# A nanobody interface on ribosome-binding factor A

The binder, a nanobody, covered a patch of ribosome-binding factor A from a Gammaproteobacteria bacterium. This surface comprised a helix bearing acidic and polar side chains, the end of another helix, and the adjoining loops. All structures and effects on binding described here were computed, not measured.

Target sequence: MPKEYGRNRRVADVIQRELASLIQKYVQDAGSGLITISTIDVSPDLRNARIYVTCMGNQLAKETIINDLNELAGQFRHELAQTSTMRSVPKLDFRFDTALERANHLTSLIDSLHNEKKDGS

Starting nanobody: QVQLQESGGGLVQAGGSLRLSCAASGSIGRIISMGWYRQAPGKEREFVAAITRRGVTNYADSVKGRFTISRDNAKNTVYLQMNSLKPEDTAVYYCAVYILRGRLQFYWGQGTQVTVSS

Co-folded model of the target and the binder:
């Protein structure tokens, strides 16, 4: 595979490790229960990351949990910028990991590969 | 410590309205979201409505179109306007507050009784 084809995967791996730690630090033992990152999709231009999560044992409604995580997205991005070696941290957008969301993600990824764009500047 | 002051509950006839409020005070840091849950006798506590600091709302299906959640960030207060009340809305209503102070901390209020007579 081309080198640039794998770049967003590498960024996704870094975010997954670092963000899992931040979620554990900030969200542990809250009414959200156990939150687990399922997968992360980093856009080809490396500006956006979609974070798919699951939860178990939650007291809060799942939509409320997602809204709260997205409320914290700026804080998480700031923390990632302080502790990671990335030059630029993507914007974070949290969603529940459902079969429909995964199917939409795969379709969008396939479409972007067929429509290949220049790397961002 | 965090203190939650709930008010606005009471007895009302079906079709009536009530407005609940919940003010957070003390060492509250940054409020991430506030909301309302309710518990009827013999039932589990259930979600009613929530609102984030930025104003993103969500509601249980059973209350959509009848209840409106709102907030006053300067007063750290959440409101629940309950219109077209039904006997099935009878419950103890609990304020729920999610704050960031070093880490996320979740607090329940003491509850306020809402009783809707037919």
């Amino acid at each position: 595979m081309p080198k640039e084809y794998g770049r967003n995967r590498r960024v996704a791996d870094v975010i997954q490790r670092e963000l899992a730690s931040l979620i554990q630090k900030y969200v542990q033992d809250a009414g959200s229960g156990l939150i687990t990152i399922s997968t992360i999709d980093v856009s080809p231009d490396l500006r956006n990351a979609r974070i798919y999560v699951t939860c178990m044992g939650n007291q809060l409604a799942k939509e409320t949990i997602i809204n709260d995580l997205n409320e914290l997205a700026g804080q998480f991005r700031h923390e990632l910028a302080q502790t990671s070696t990335m030059r630029s941290v993507p914007k974070l957008d949290f969603r529940f990991d459902t079969a429909l969301e995964r199917a939409n993600h795969l379709t969008s990824l396939i479409d972007s590969l067929h429509n290949e764009k220049k790397d961002g500047s | 410590q965090v203190q939650l002051q709930e008010s606005g509950g009471g007895l009302v006839q079906a079709g009536g309205s009530l407005r609940l409020s919940c003010a957070a005070s003390g060492s509250i840091g940054r409020i991430i979201s506030m909301g309302w849950y309710r518990q009827a006798p013999g039932k589990e506590r259930e979600f009613v409505a929530a609102i984030t600091r930025r104003g993103v709302t969500n509601y249980a299906d059973s209350v959509k179109g009848r209840f409106t959640i709102s907030r006053d960030n300067a007063k750290n207060t959440v409101y629940l306007q309950m219109n077209s009340l039904k006997p099935e809305d009878t419950a103890v209503y609990y304020c729920a507050v999610y704050i960031l102070r070093g880490r996320l901390q979740f607090y329940w209020g003491q509850g306020t009784q809402v009783t809707v007579s037919s």

Numbering runs sequentially along each chain, without an antibody scheme. Each trial made one replacement in the parent sequence, the best design up to that point.

## The CDR3 tip and CDR1

Trial 1 changed R to E at position 103 in CDR3, where the arginine grazed target K25 and Y26. The model suggested that this left affinity far lower than before. No reliable bound arrangement emerged. Such light contacts hardly explained the drop, though a negative charge may have been unwelcome near this partly acidic surface.

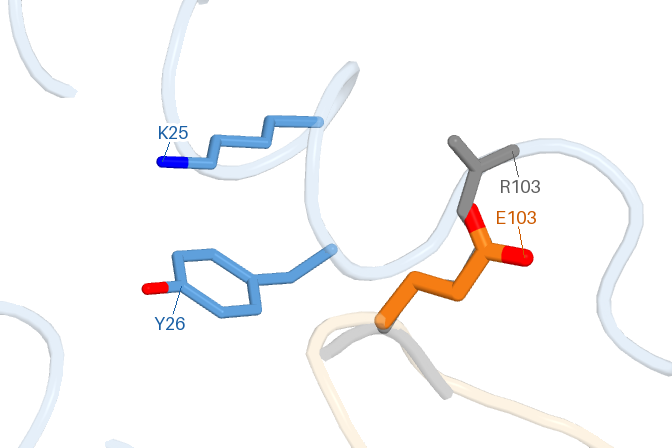
R to E at position 103, laid onto the parent's pose near target K25 and Y26, with the old side chain gray, the new one orange and target residues blue. Only one of the repeated predictions is pictured each time, with dashes for its possible hydrogen bonds; the text follows the consensus of the predictions, so the two can differ.

Trial 2 changed G to R at position 102, a CDR3 residue that only brushed target Y26. The variant was predicted to perform on par with the parent sequence, which was retained. Arginine reached no further partners, despite small shifts elsewhere, so it probably pointed into solvent.

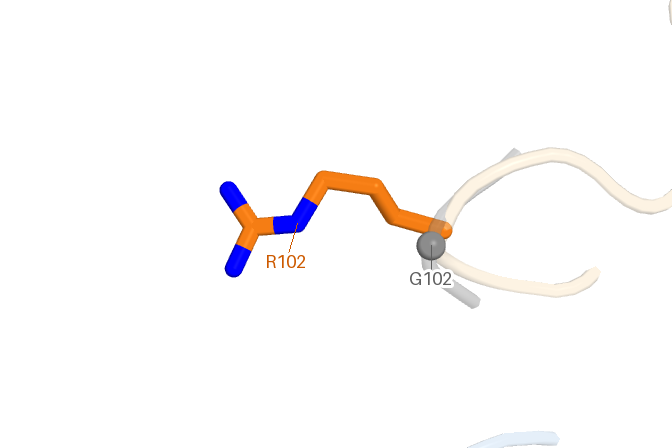
G to R at position 102, with no target residue close enough to draw.

Trial 3 changed I to H at position 32 in CDR1, where the isoleucine rested against target D68, E71 and L72. This greatly loosened the predicted grip, and the nanobody could not be placed with confidence. A flat, polar ring may have fitted poorly where a branched hydrocarbon had met the helix.

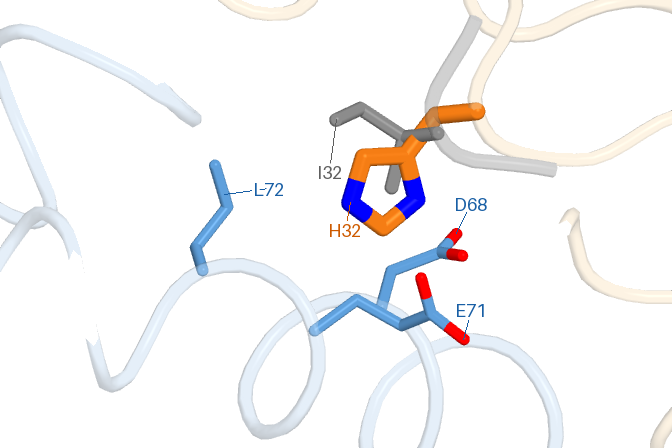
I to H at position 32, beside target D68, E71 and L72.

## CDR3 around target Y26 and L60

Trial 4 changed L to F at position 100, where the leucine leaned on target Y26. Modelled affinity came out higher, and the variant became the parent sequence. Phenylalanine kept Y26 and also reached target L72 and Q75, while binder R103 gained a hydrogen bond to the target's Q28 backbone. The larger ring likely bridged the two helices and buried more nonpolar surface.

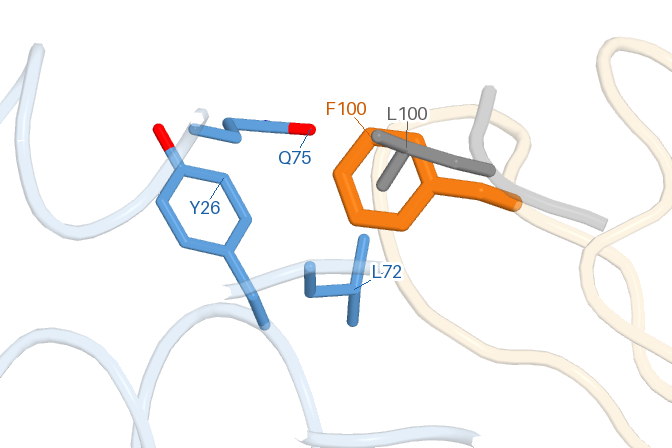
L to F at position 100, with target Y26, L72 and Q75.

Trial 5 changed F to L at position 106. The phenylalanine lay against target G31 and L60, and its backbone hydrogen-bonded to target D29. The variant was predicted to outperform the parent sequence and took its place. Leucine kept G31 and L60 and added target Q59, but the hydrogen bond disappeared. That exchange did not clearly explain the gain; perhaps the smaller side chain settled more easily between the loops.

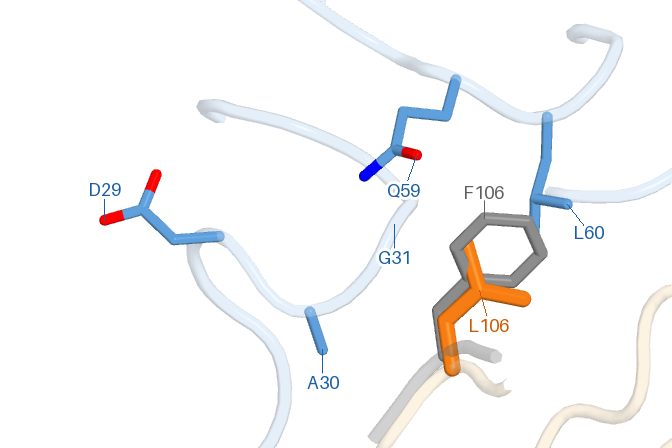
F to L at position 106, among target D29, A30, G31, Q59 and L60.

Trial 6 changed G to N at position 102, still at the fringe of target Y26. The computed grip was essentially unchanged, and glycine stayed. Like arginine, asparagine merely skimmed Y26, consistent with an exposed position.

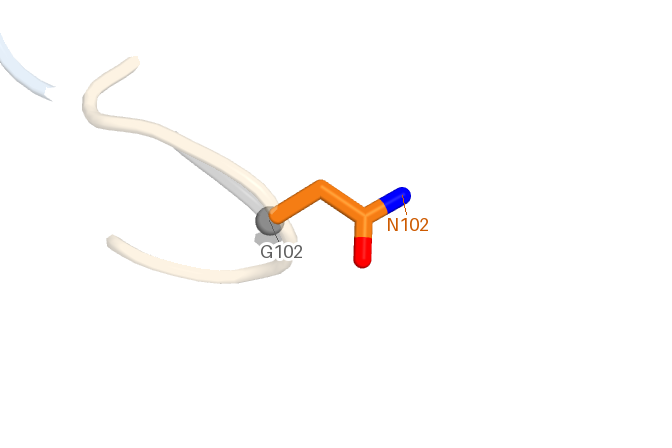
G to N at position 102, with no target residue within drawing range.

## CDR2 and CDR3 along the acidic helix

Trial 7 changed T to R at position 52 in CDR2. The threonine sat against target N67 and E71 and hydrogen-bonded to E71. The model put affinity far below that of the parent sequence and found no convincing complex. Although arginine could in principle pair with E71, there was probably too little room for it.

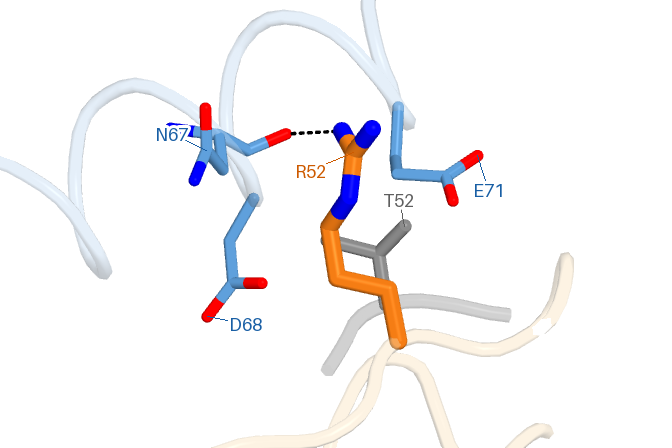
T to R at position 52, facing target N67, D68 and E71.

Trial 8 changed F to E at position 100, whose ring spanned target Y26, L72 and Q75. The variant performed worse in the prediction and was set aside. Glutamate kept only a faint contact with Y26. A carboxylate is costly to strip of water and presumably made a poor partner for this largely nonpolar patch.

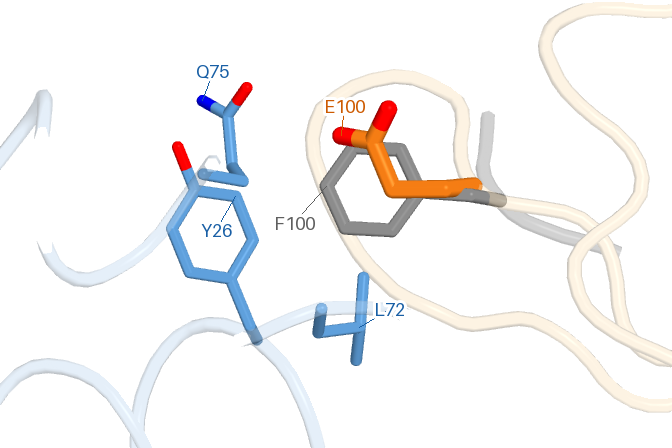
F to E at position 100, near target Y26, L72 and Q75.

Trial 9 changed T to L at position 52, replacing the threonine that touched target N67 and hydrogen-bonded to target E71. The predicted grip loosened sharply, with no dependable binding geometry. Leucine and arginine differ in charge, but both are larger than threonine and lack its hydroxyl. Crowding, the missing hydrogen bond or both could have been responsible.

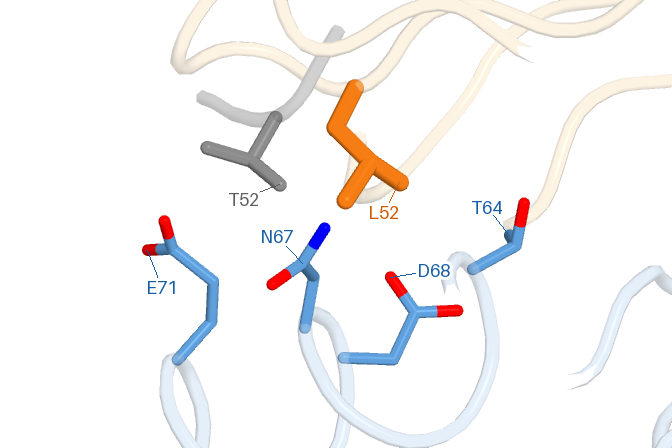
T to L at position 52, with target T64, N67, D68 and E71.

Trial 10 changed Y to R at position 98 in CDR3. The tyrosine contacted target A30, L60 and D68 and hydrogen-bonded to the target's S32 backbone. The model suggested higher affinity, and this variant became the parent sequence. Arginine stayed against L60 and D68, formed a salt bridge with D68, and hydrogen-bonded to S32 and the A30 backbone. Its guanidinium group apparently tied the target's loop and helix together. Nearby, binder L104 and L106 gained contact with target A30 and W108 with target L60, while R103 lost its bond to Q28 and L106 left Q59.

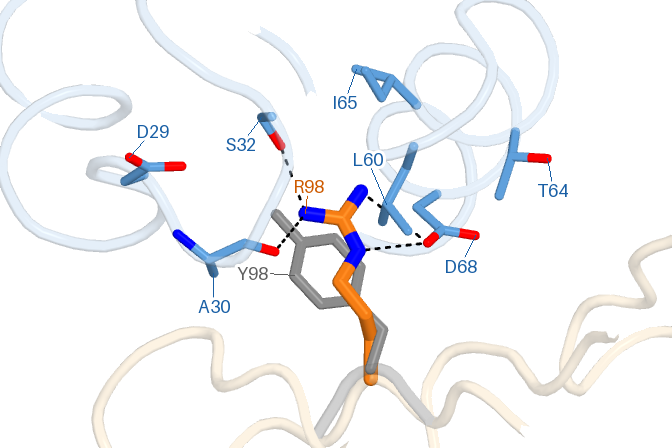
Y to R at position 98, surrounded by target residues including A30, S32, L60 and D68.

Trial 11 changed R to H at position 54 in CDR2. The arginine lay along target E71, holding it through a salt bridge and a backbone hydrogen bond. Predicted performance matched the parent sequence, so arginine remained. Histidine preserved the packing and backbone bond and hydrogen-bonded to E71 in place of the salt bridge, suggesting that a full positive charge was dispensable here.

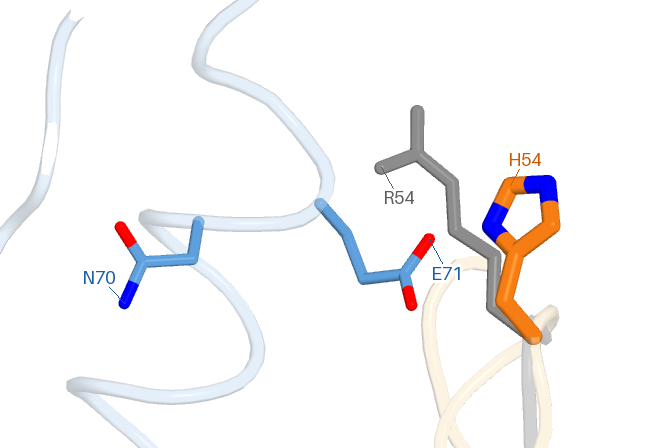
R to H at position 54, next to target N70 and E71.

## CDR3 and CDR1 between loop and helix

Trial 12 changed L to G at position 104. The leucine nestled against target V27, A30 and L72, with a backbone-to-backbone hydrogen bond to target Y26. The modelled grip weakened, and leucine was kept. Glycine lost the side-chain contacts, its backbone bond moved to target K25, and binder F100 came away from L72 and Q75. The leucine had probably both filled a hydrophobic hollow and steadied CDR3.

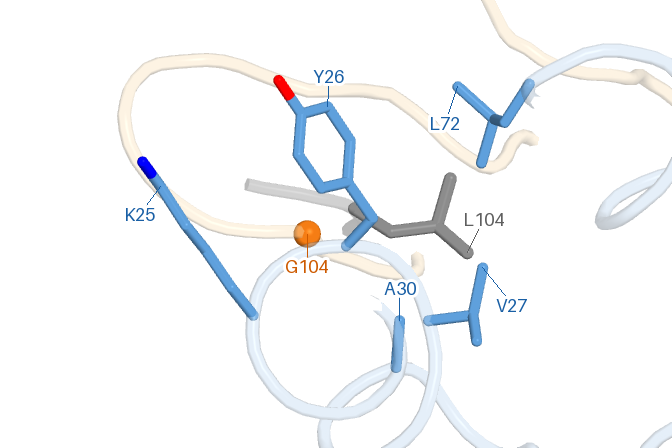
L to G at position 104, with target K25, Y26, V27, A30 and L72.

Trial 13 changed R to K at position 98, where arginine linked target A30, S32, L60 and D68. Computed affinity fell, and the replacement was dropped. Lysine kept the D68 salt bridge and L60 contact but lost the hydrogen bonds to A30 and S32. Charge alone seemed insufficient, as a single amino group cannot match the spread of donors on guanidinium.

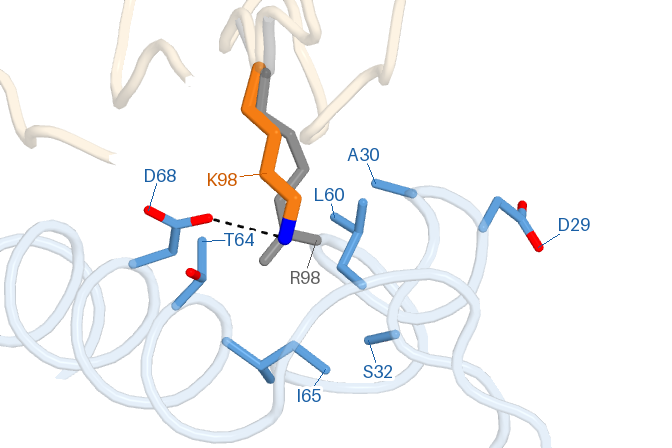
R to K at position 98, among target residues including A30, S32, L60 and D68.

Trial 14 changed R to Y at position 103, which by then rested on target Y26. The variant was predicted to do about as well as the parent sequence and was not adopted. Tyrosine contacted Y26 and also target Q28. The earlier result with glutamate therefore more likely reflected its added negative charge than the loss of a positive one.

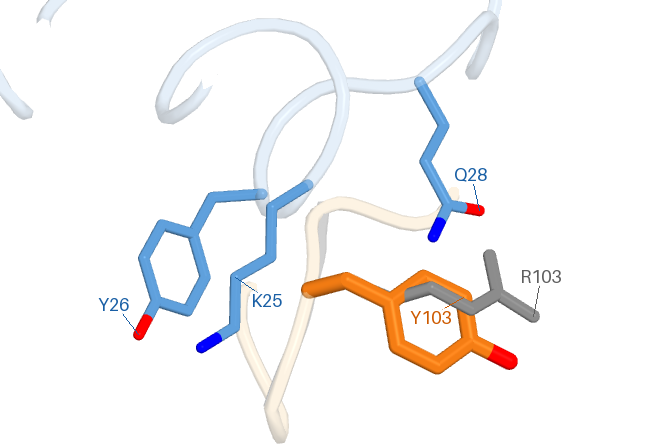
R to Y at position 103, beside target K25, Y26 and Q28.

Trial 15 changed S to R at position 33 in CDR1, where the serine hydrogen-bonded to target D68. The predicted grip loosened, so serine stayed. Arginine formed a salt bridge with D68 and touched target T64, but binder T52 lost its hold on target E71 and binder A50 left T64. Despite some new contacts in CDR3, the long side chain seemed to cost more by disturbing CDR2.

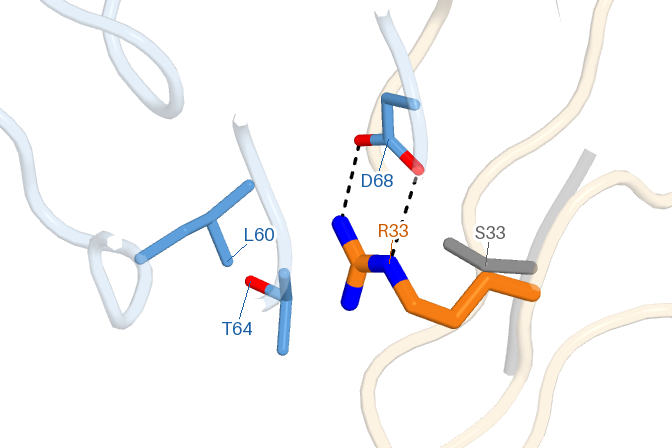
S to R at position 33, near target L60, T64 and D68.

Trial 16 changed L to V at position 104, where leucine met target V27, A30 and L72 and bonded to the target's Y26 backbone. The model left affinity about where it was, and the parent sequence stood. Valine kept the backbone bond and lay against Y26, V27 and A30, although both it and binder F100 lost L72. A shorter hydrophobic side chain apparently sufficed.

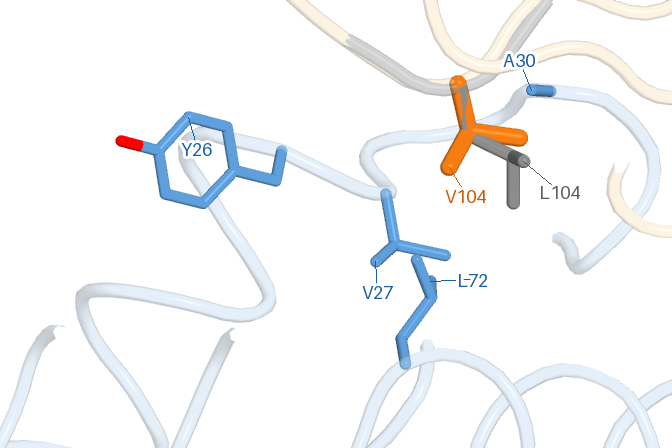
L to V at position 104, with target Y26, V27, A30 and L72.

## The interface as a whole

The best design carried L to F at position 100, F to L at position 106 and Y to R at position 98, all in CDR3. It was predicted to bind far better than the starting nanobody, with a confidently modelled interface.

Final nanobody: QVQLQESGGGLVQAGGSLRLSCAASGSIGRIISMGWYRQAPGKEREFVAAITRRGVTNYADSVKGRFTISRDNAKNTVYLQMNSLKPEDTAVYYCAVRIFRGRLQLYWGQGTQVTVSS

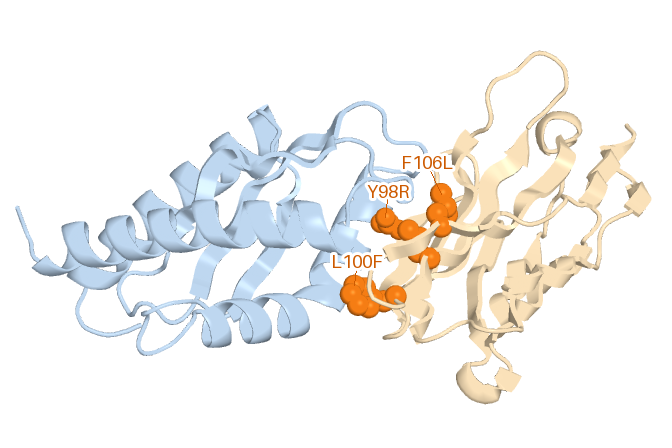
The final complex, with the target pale blue, the binder pale orange and side chains that differ from the start as orange spheres.

The predictions favored arginine at binder position 98, pairing with target D68 while hydrogen-bonding to the A30 and S32 loop. Around it they favored nonpolar side chains: phenylalanine at 100 across target Y26 and L72, leucine or valine at 104 against V27 and A30, and leucine at 106 beside L60. Along the acidic helix they favored keeping the binder's I32 and its small hydroxyl-bearing S33 and T52, with arginine or histidine at 54 to engage target E71. Position 102 tolerated both replacements tried, and 103 accepted arginine or tyrosine.

The predictions argued against glutamate at 100 or 103, histidine at 32, lysine at 98, glycine at 104, and bulky side chains at 33 or 52, even positively charged ones facing the target's acidic residues.